The target is the C4-type zinc ribbon domain-containing protein from Clostridium.

Target sequence: MSLLKQLIEIQDNKKNIAACSNLINNHEYTSNLKGVKKEFDIEKSKFKNKDSEISNLRNKYQMVSSNLNNDKDELEKIKFELYNNAGSDLKLIDALQKKFNKKQESIKIVDNQVLKLLEQEEKLSSEKESLKIKLSKLKNDFYTYKNTEGKKINDAREKIKKSEEAIKELEKLIPVDILEIFNKICSSKGTGAAELKDNICSGCRVKVSSMTIDNVNKQQRIVYCDNCGRIIYCNEKKSF

Starting binder sequence: MAEEARRLGREVMTMPGLSPDMARRGRRLMRRYLRRFAEAEGDPDKQEAILERMRRYLALVRREAERGARSSS

The two are predicted to dock like this:
Amino acid sequence: MSLLKQLIEIQDNKKNIAACSNLINNHEYTSNLKGVKKEFDIEKSKFKNKDSEISNLRNKYQMVSSNLNNDKDELEKIKFELYNNAGSDLKLIDALQKKFNKKQESIKIVDNQVLKLLEQEEKLSSEKESLKIKLSKLKNDFYTYKNTEGKKINDAREKIKKSEEAIKELEKLIPVDILEIFNKICSSKGTGAAELKDNICSGCRVKVSSMTIDNVNKQQRIVYCDNCGRIIYCNEKKSF
Amino acid sequence: MAEEARRLGREVMTMPGLSPDMARRGRRLMRRYLRRFAEAEGDPDKQEAILERMRRYLALVRREAERGARSSS
Repeated sequence: MSLLKQLIEIQDNKKNIAACSNLINNHEYTSNLKGVKKEFDIEKSKFKNKDSEISNLRNKYQMVSSNLNNDKDELEKIKFELYNNAGSDLKLIDALQKKFNKKQESIKIVDNQVLKLLEQEEKLSSEKESLKIKLSKLKNDFYTYKNTEGKKINDAREKIKKSEEAIKELEKLIPVDILEIFNKICSSKGTGAAELKDNICSGCRVKVSSMTIDNVNKQQRIVYCDNCGRIIYCNEKKSF
Repeated sequence: MAEEARRLGREVMTMPGLSPDMARRGRRLMRRYLRRFAEAEGDPDKQEAILERMRRYLALVRREAERGARSSS
């Protein structure tokens, strides 16, 4: 493998590392996961609040229902007294009838209250079930996205590791002085070697001198661009 | 439990003597209870809780129907 081919291969591995590093540093991946998690936490809080509201309604229902049962028992006692104990005492009959009517009106009010509580509980239960479905979907979306995009990130990390190892092995084959020049140009210009196309350095896009073109074609030594200092090469000559 | 749920639902939905508003509300509520009962198959504690609510609602509509019958002549 020629020295120039080795330098080009190092440069290609450096480009692969940069591309994979950009993929790993994808703010969209982190932002998307954070966004789904944030929405899940919001909906989970709504679910817990709904659960607490239902519990409160059930407690109120039990209390009101107990009072209703007591009122029904009192109403039956009044009926028993009217039937069995009042006899022909018109004042007692009138008093018991008024007490019966008042208790019956109270029971009607409590019945309506219980109906409203049952309807409210069913409405809240329906809303809670909708939240449960939404939470399940958000959880599935989170893990589906994490698994698919996480695999891409892990594959990029492995490519970086392999490219770094390849660069280390190639650097062992290159004279230290040439490697130092190449690395300096890479750090300052982005690339350390560039193809000469139509007498133009593809790195800086400036036309090179006739002397430089002749030296590249001779292939006897490393040739540098007159303008940017990159190592220039020619992949193939045109016919003839 | 399934037979009782169906019986309770039929009784509320066919109850005579209810106001149009209460009959409409009762039919809507019982359809929701019956749906949730069917969805709770395999969870007998949840099914029993739904039945208890259905029984309580039926008791309330029976009382309202009895009030309606007494005031009509």

All structures and binding outcomes here come from computation, and none has been measured.

What happens when the binder swaps L to I at position 29 and R to F at position 36? Both old residues lie in helix 2 against target E122; R36 also forms a salt bridge with it and touches target S125.

Prediction: This mutant is expected to be a much weaker binder than the start, which remains the running best. No reliable pose emerges. Phenylalanine cannot pair with a glutamate's charge, a plausible cause, though either swap could contribute.

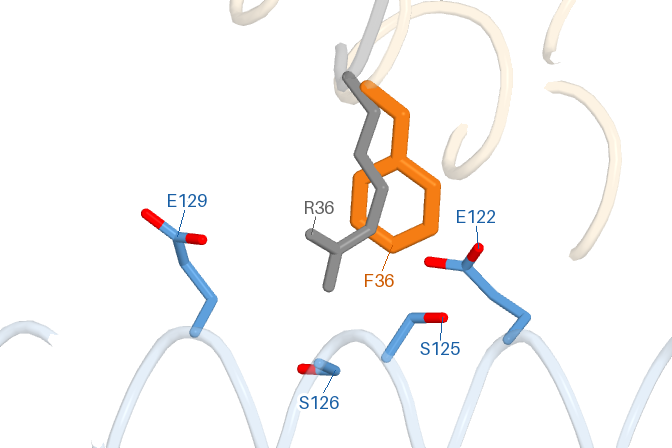
R to F at position 36, overlaid on the earlier pose near target E122, S125 and S126, with the old side chain gray, the new orange and target residues blue. Dashes in these pictures mark polar contacts in a single prediction; the text follows the consensus of the predictions, so the two can differ.

What about E to R at position 48 and R to L at position 56, in binder helix 3? E48 has no steady target contact, while R56 lies against target Y61 and hydrogen bonds to it.

Prediction: A much stronger binder is expected, and both swaps enter the running best. L56 packs against target Y61 and L118, and binder Y57 gains a hydrogen bond to target E119. Leucine probably suits this nonpolar patch, although R48, still without steady contact, may help indirectly.

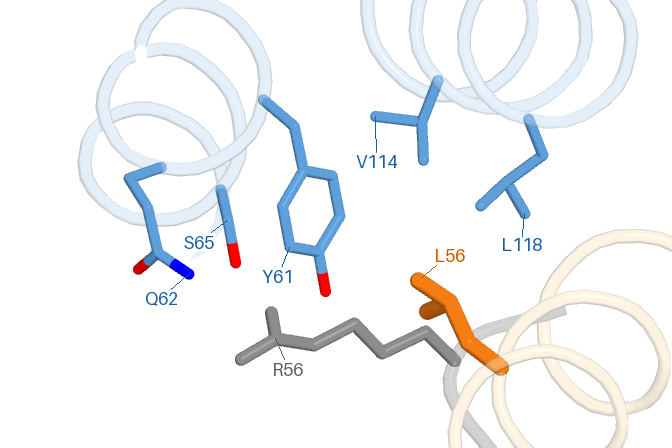
R to L at position 56, with target Y61, V114 and L118.

How does the binder fare with E to D at position 64 and R to K at position 67? E64 grazes target K108; R67 packs against K108 and pairs with target D111.

Prediction: Although both charges are preserved, the mutant is expected to be a far weaker binder than the running best. K67 keeps the salt bridge, but neither shorter side chain holds contact with K108. Reach and shape may matter alongside charge.

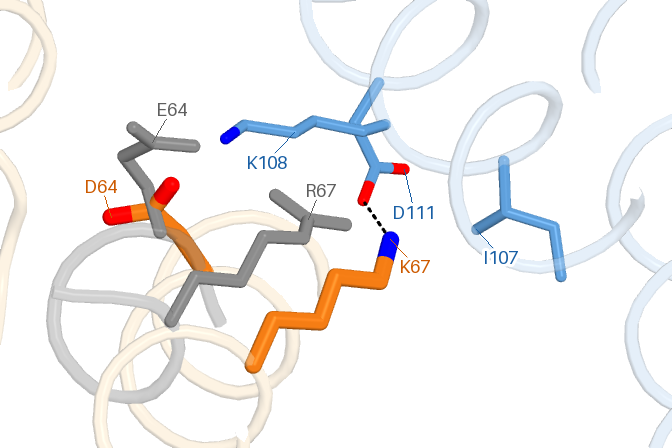
R to K at position 67 and E to D at position 64, with target K108 and D111.

What follows from M to I at position 22, R to N at position 53 and R to I at position 63? Binder M22 brushes target L115. Binder R53 and R63 bridge to target E121 and D111, while sitting near the target's positive R58 and K72, respectively.

Prediction: Expect a much weaker binder. I22 loses contact, N53 packs on target L118, and I63 only skims D111. The lost salt bridges seem to outweigh any relief from neighboring positive charges.

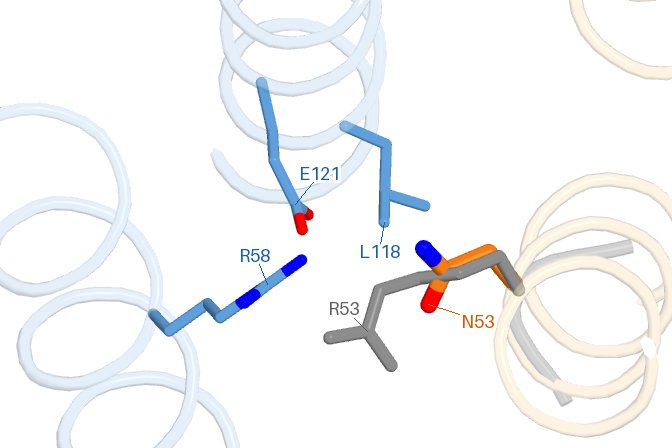
R to N at position 53, with target R58, L118 and E121.

Suppose binder helix 3 takes R to E at position 53 and L to P at position 60? R53 pairs with target E121, and L60 rests on target D111, V114 and L115.

Prediction: The expected result is a far weaker binder, with no dependable pose. Glutamate could repel E121, and proline, lacking a backbone hydrogen to donate, could distort the helix.

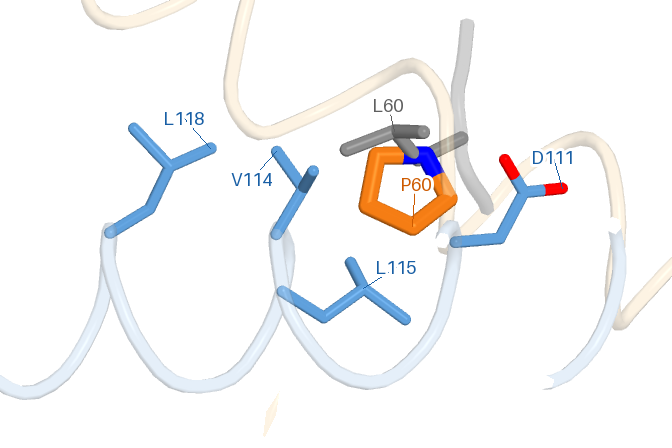
L to P at position 60, overlaid on the earlier pose near target D111, V114 and L115.

What do R to P at position 53 and R to V at position 67 do? These binder arginines form salt bridges with target E121 and D111, respectively.

Prediction: This too is expected to be a much weaker binder. P53 only grazes target Y61 and L118, V67 brushes target Q104, and binder R36 switches from target E122 to E121. Losing charged anchors at both ends of the contact stretch probably unsettles the fit, as may proline.

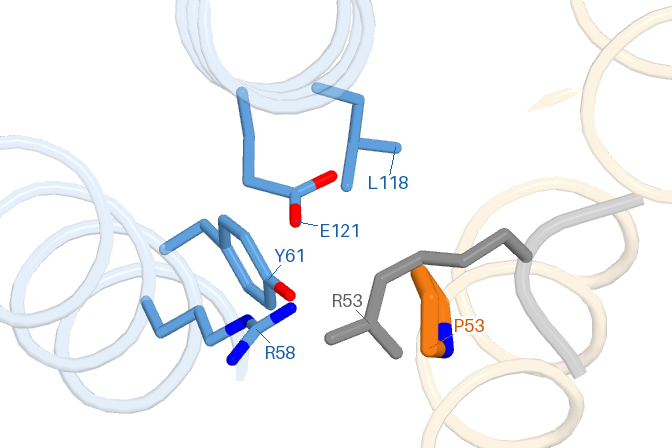
R to P at position 53, with target Y61, L118 and E121.

How about R to E at position 32, R to V at position 53 and R to M at position 67? In order, these binder residues touch target E122, E121, and K108 with D111.

Prediction: The mutant has no trustworthy pose and is expected to be a far weaker binder. The swaps strip positive charge from a face that meets acidic residues, and E32 may repel E122.

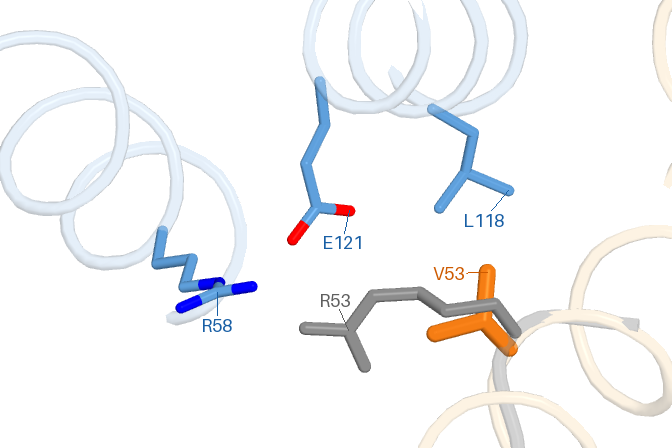
R to V at position 53, overlaid on the earlier pose near target R58, L118 and E121.

What comes of L to M at position 29, E to R at position 52 and L to S at position 60? Binder L29 touches target E119 and E122, E52 has no steady partner, and L60 covers target D111, V114 and L115.

Prediction: A much weaker binder is expected. M29 keeps its contacts and R52 makes none, but S60 retains only L115, and binder L56 loses target L118. Small, polar serine is the likeliest cause, leaving the nonpolar patch poorly covered.

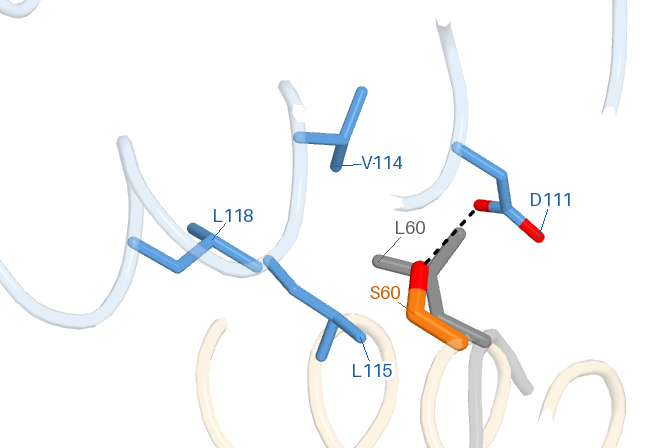
L to S at position 60, with target D111, V114 and L115.

What if the binder takes R to E at position 25 and R to H at position 63? R25 forms a salt bridge with target E119, and R63 with target D111.

Prediction: It is expected to be a far weaker binder, and its placement is uncertain. E25 would face a like charge, while histidine, shorter and mostly neutral, is probably a poor partner for D111.

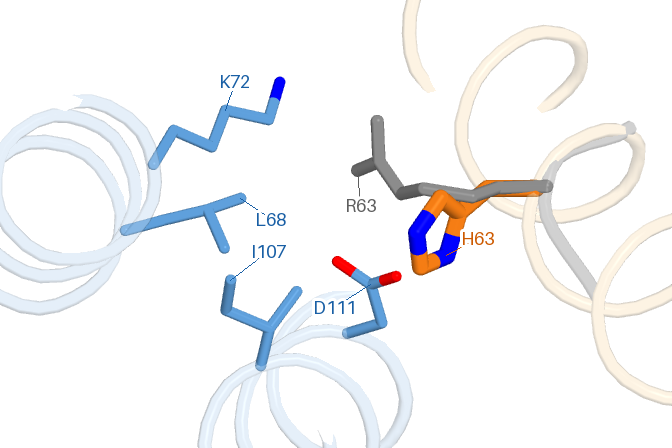
R to H at position 63, overlaid on the earlier pose near target K72 and D111.

And R to S at position 25 with R to Y at position 32? In binder helix 2, R25 pairs with target E119 and R32 leans on target E122.

Prediction: Again a much weaker binder is expected, without a credible pose. Neither swap adds negative charge, which suggests that simply removing positive partners from these glutamates is costly.

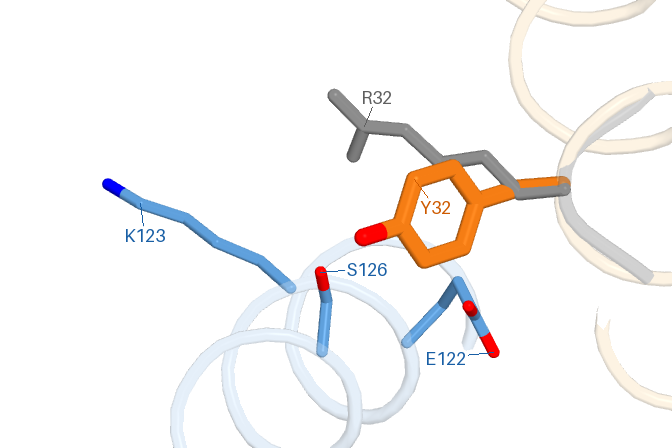
R to Y at position 32, overlaid on the earlier pose near target E122, K123 and S126.

What is the effect of M to E at position 22, L to V at position 60 and R to M at position 67? Binder M22 grazes target L115, L60 sits on target D111, V114 and L115, and R67 meets target K108 and D111.

Prediction: The mutant is expected to be a far weaker binder. E22 makes no steady contact, V60 keeps leucine's partners, and M67 touches K108 without bridging to D111. The pose shifts, and binder R25 loses target E119. The missing salt bridges are a likely explanation.

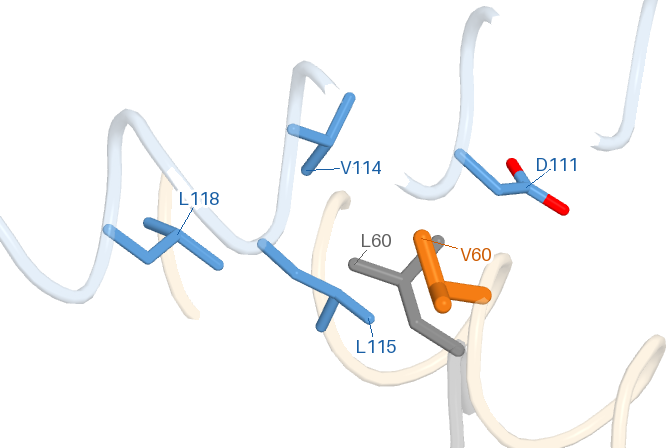
L to V at position 60, with target D111, V114 and L115.

Where do P to E at position 44, D to E at position 45 and Y to R at position 57 lead? Binder P44 and D45 have no steady target contacts; Y57 packs on target L115 and L118 and hydrogen bonds to target E119.

Prediction: They are expected to give a much weaker binder, with no reliable pose. Arginine might pair with E119, but probably cannot replace an aromatic ring against the leucines. The other swaps could also affect the helix's start.

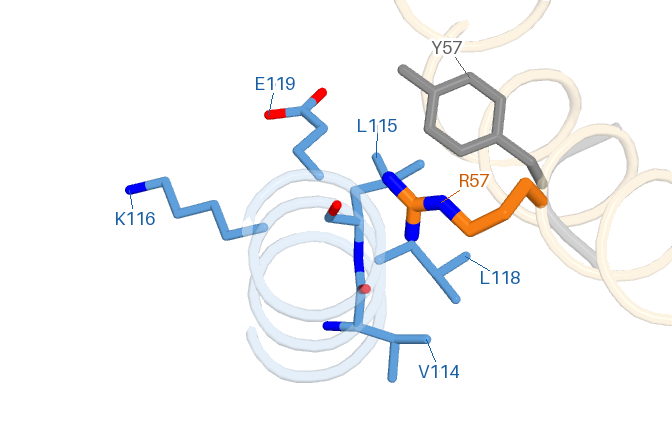
Y to R at position 57, overlaid on the earlier pose near target L115, L118 and E119.

What happens with L to M at position 29, E to A at position 39 and A to H at position 49? Binder L29 rests on target E119 and E122, while E39 and A49 have no steady partners.

Prediction: This mutant is expected to be a stronger binder and becomes the running best, with all its swaps. H49 hydrogen bonds to target R58, M29 keeps the same partners, and A39 makes no steady contact. The added bond may help, as may removing negative charge near an acidic target surface. M29 also appeared in a much weaker mutant, so it cannot be credited alone.

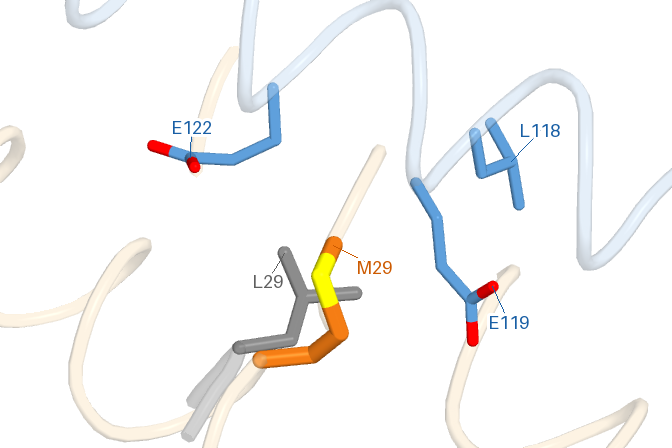
L to M at position 29, with target L118, E119 and E122.

How do M to D at position 29, Y to V at position 33 and R to Y at position 63 play out? Binder M29 touches target E119 and E122, Y33 lies on E122, and R63 pairs with target D111.

Prediction: Expect a far weaker binder than the new running best, with no dependable pose. Aspartate would sit among glutamates, valine offers less packing surface, and tyrosine lacks the charge for D111; any of these could contribute.

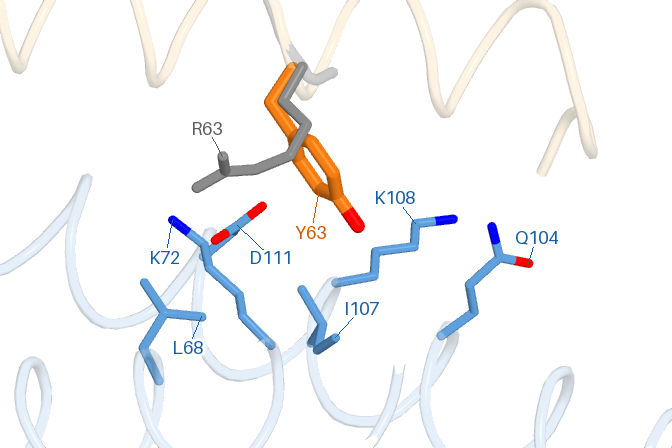
R to Y at position 63, overlaid on the earlier pose near target K72, K108 and D111.

What about R to L at position 36, Y to F at position 57 and R to Q at position 63? Binder R36 bridges to target E122 and touches S125 and S126. Binder Y57 meets target L115, L118 and E119, and R63 pairs with target D111.

Prediction: A much weaker binder is expected, in a different pose. L36 lands on target L118, E119 and E122; F57 merely brushes D111, and Q63 skims target L75, E76 and Q104. The lost charges and hydroxyl probably helped hold the helices in register.

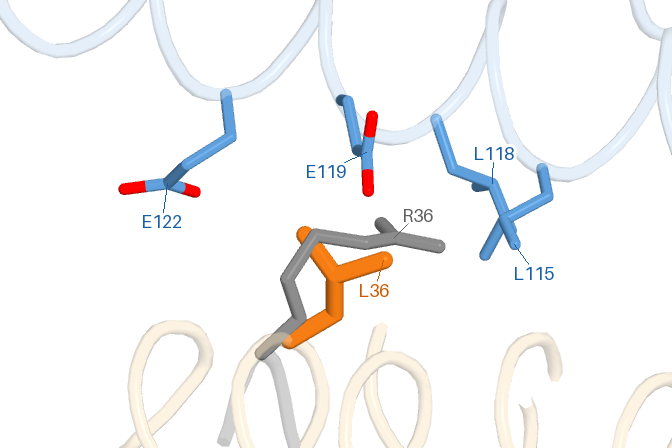
R to L at position 36, with the old binder overlaid on the new pose near target L118, E119 and E122.

What results from R to A at position 28 and Y to K at position 57? Binder R28 has no steady contact, while Y57 packs on target L115, L118 and E119 and hydrogen bonds to E119.

Prediction: The mutant is expected to be a far weaker binder, and no convincing pose appears. Lysine, like arginine earlier, probably cannot supply tyrosine's broad packing, though losing R28's charge may also matter.

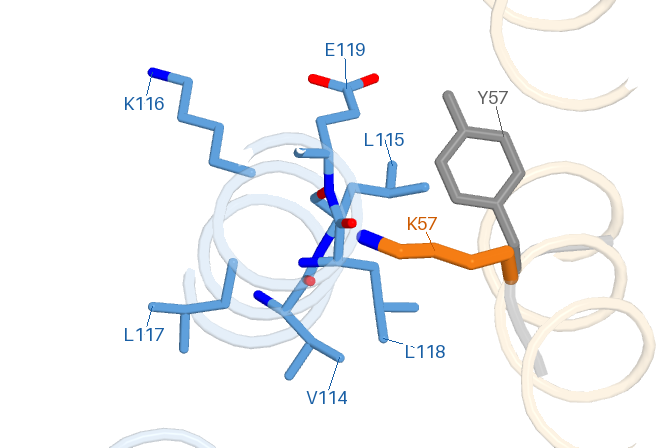
Y to K at position 57, overlaid on the earlier pose near target L115, L118 and E119.

The overall best carries M29, A39, R48, H49 and L56. It has a confidently modelled interface and is expected to be a much stronger binder than the start.

Final binder sequence: MAEEARRLGREVMTMPGLSPDMARRGRRMMRRYLRRFAAAEGDPDKQRHILERMRLYLALVRREAERGARSSS

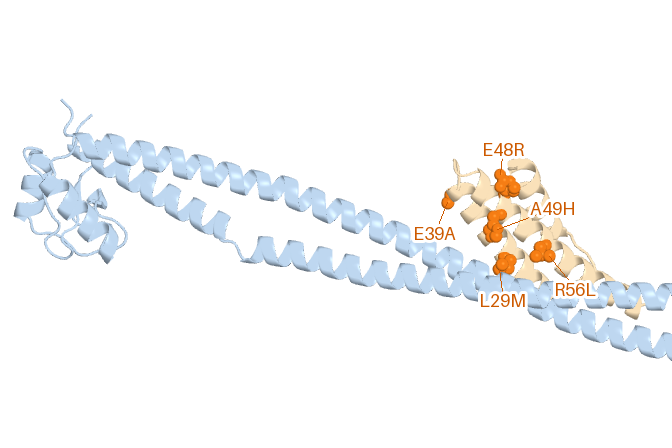
The final complex, with the target pale blue, the binder pale orange and side chains that differ from the start as orange spheres.

The predictions favor a nonpolar center surrounded by positive charge. Binder L56, Y57 and L60 cover target Y61, V114, L115 and L118, with tyrosine's hydroxyl reaching target E119. Long, positive side chains meet the target's acids: binder R25 pairs with E119, R32 and R36 with E122, R53 with E121, and R63 and R67 with D111. Binder M29 adds packing, while H49 and K46 reach target R58 and E129.

They disfavor shortening, neutralizing or reversing those arginines, putting acids opposite the target's glutamates, replacing Y57, shrinking L60, and placing proline within helix 3. Because every mutant combines swaps, these preferences are inferred from patterns, with no single swap tested alone.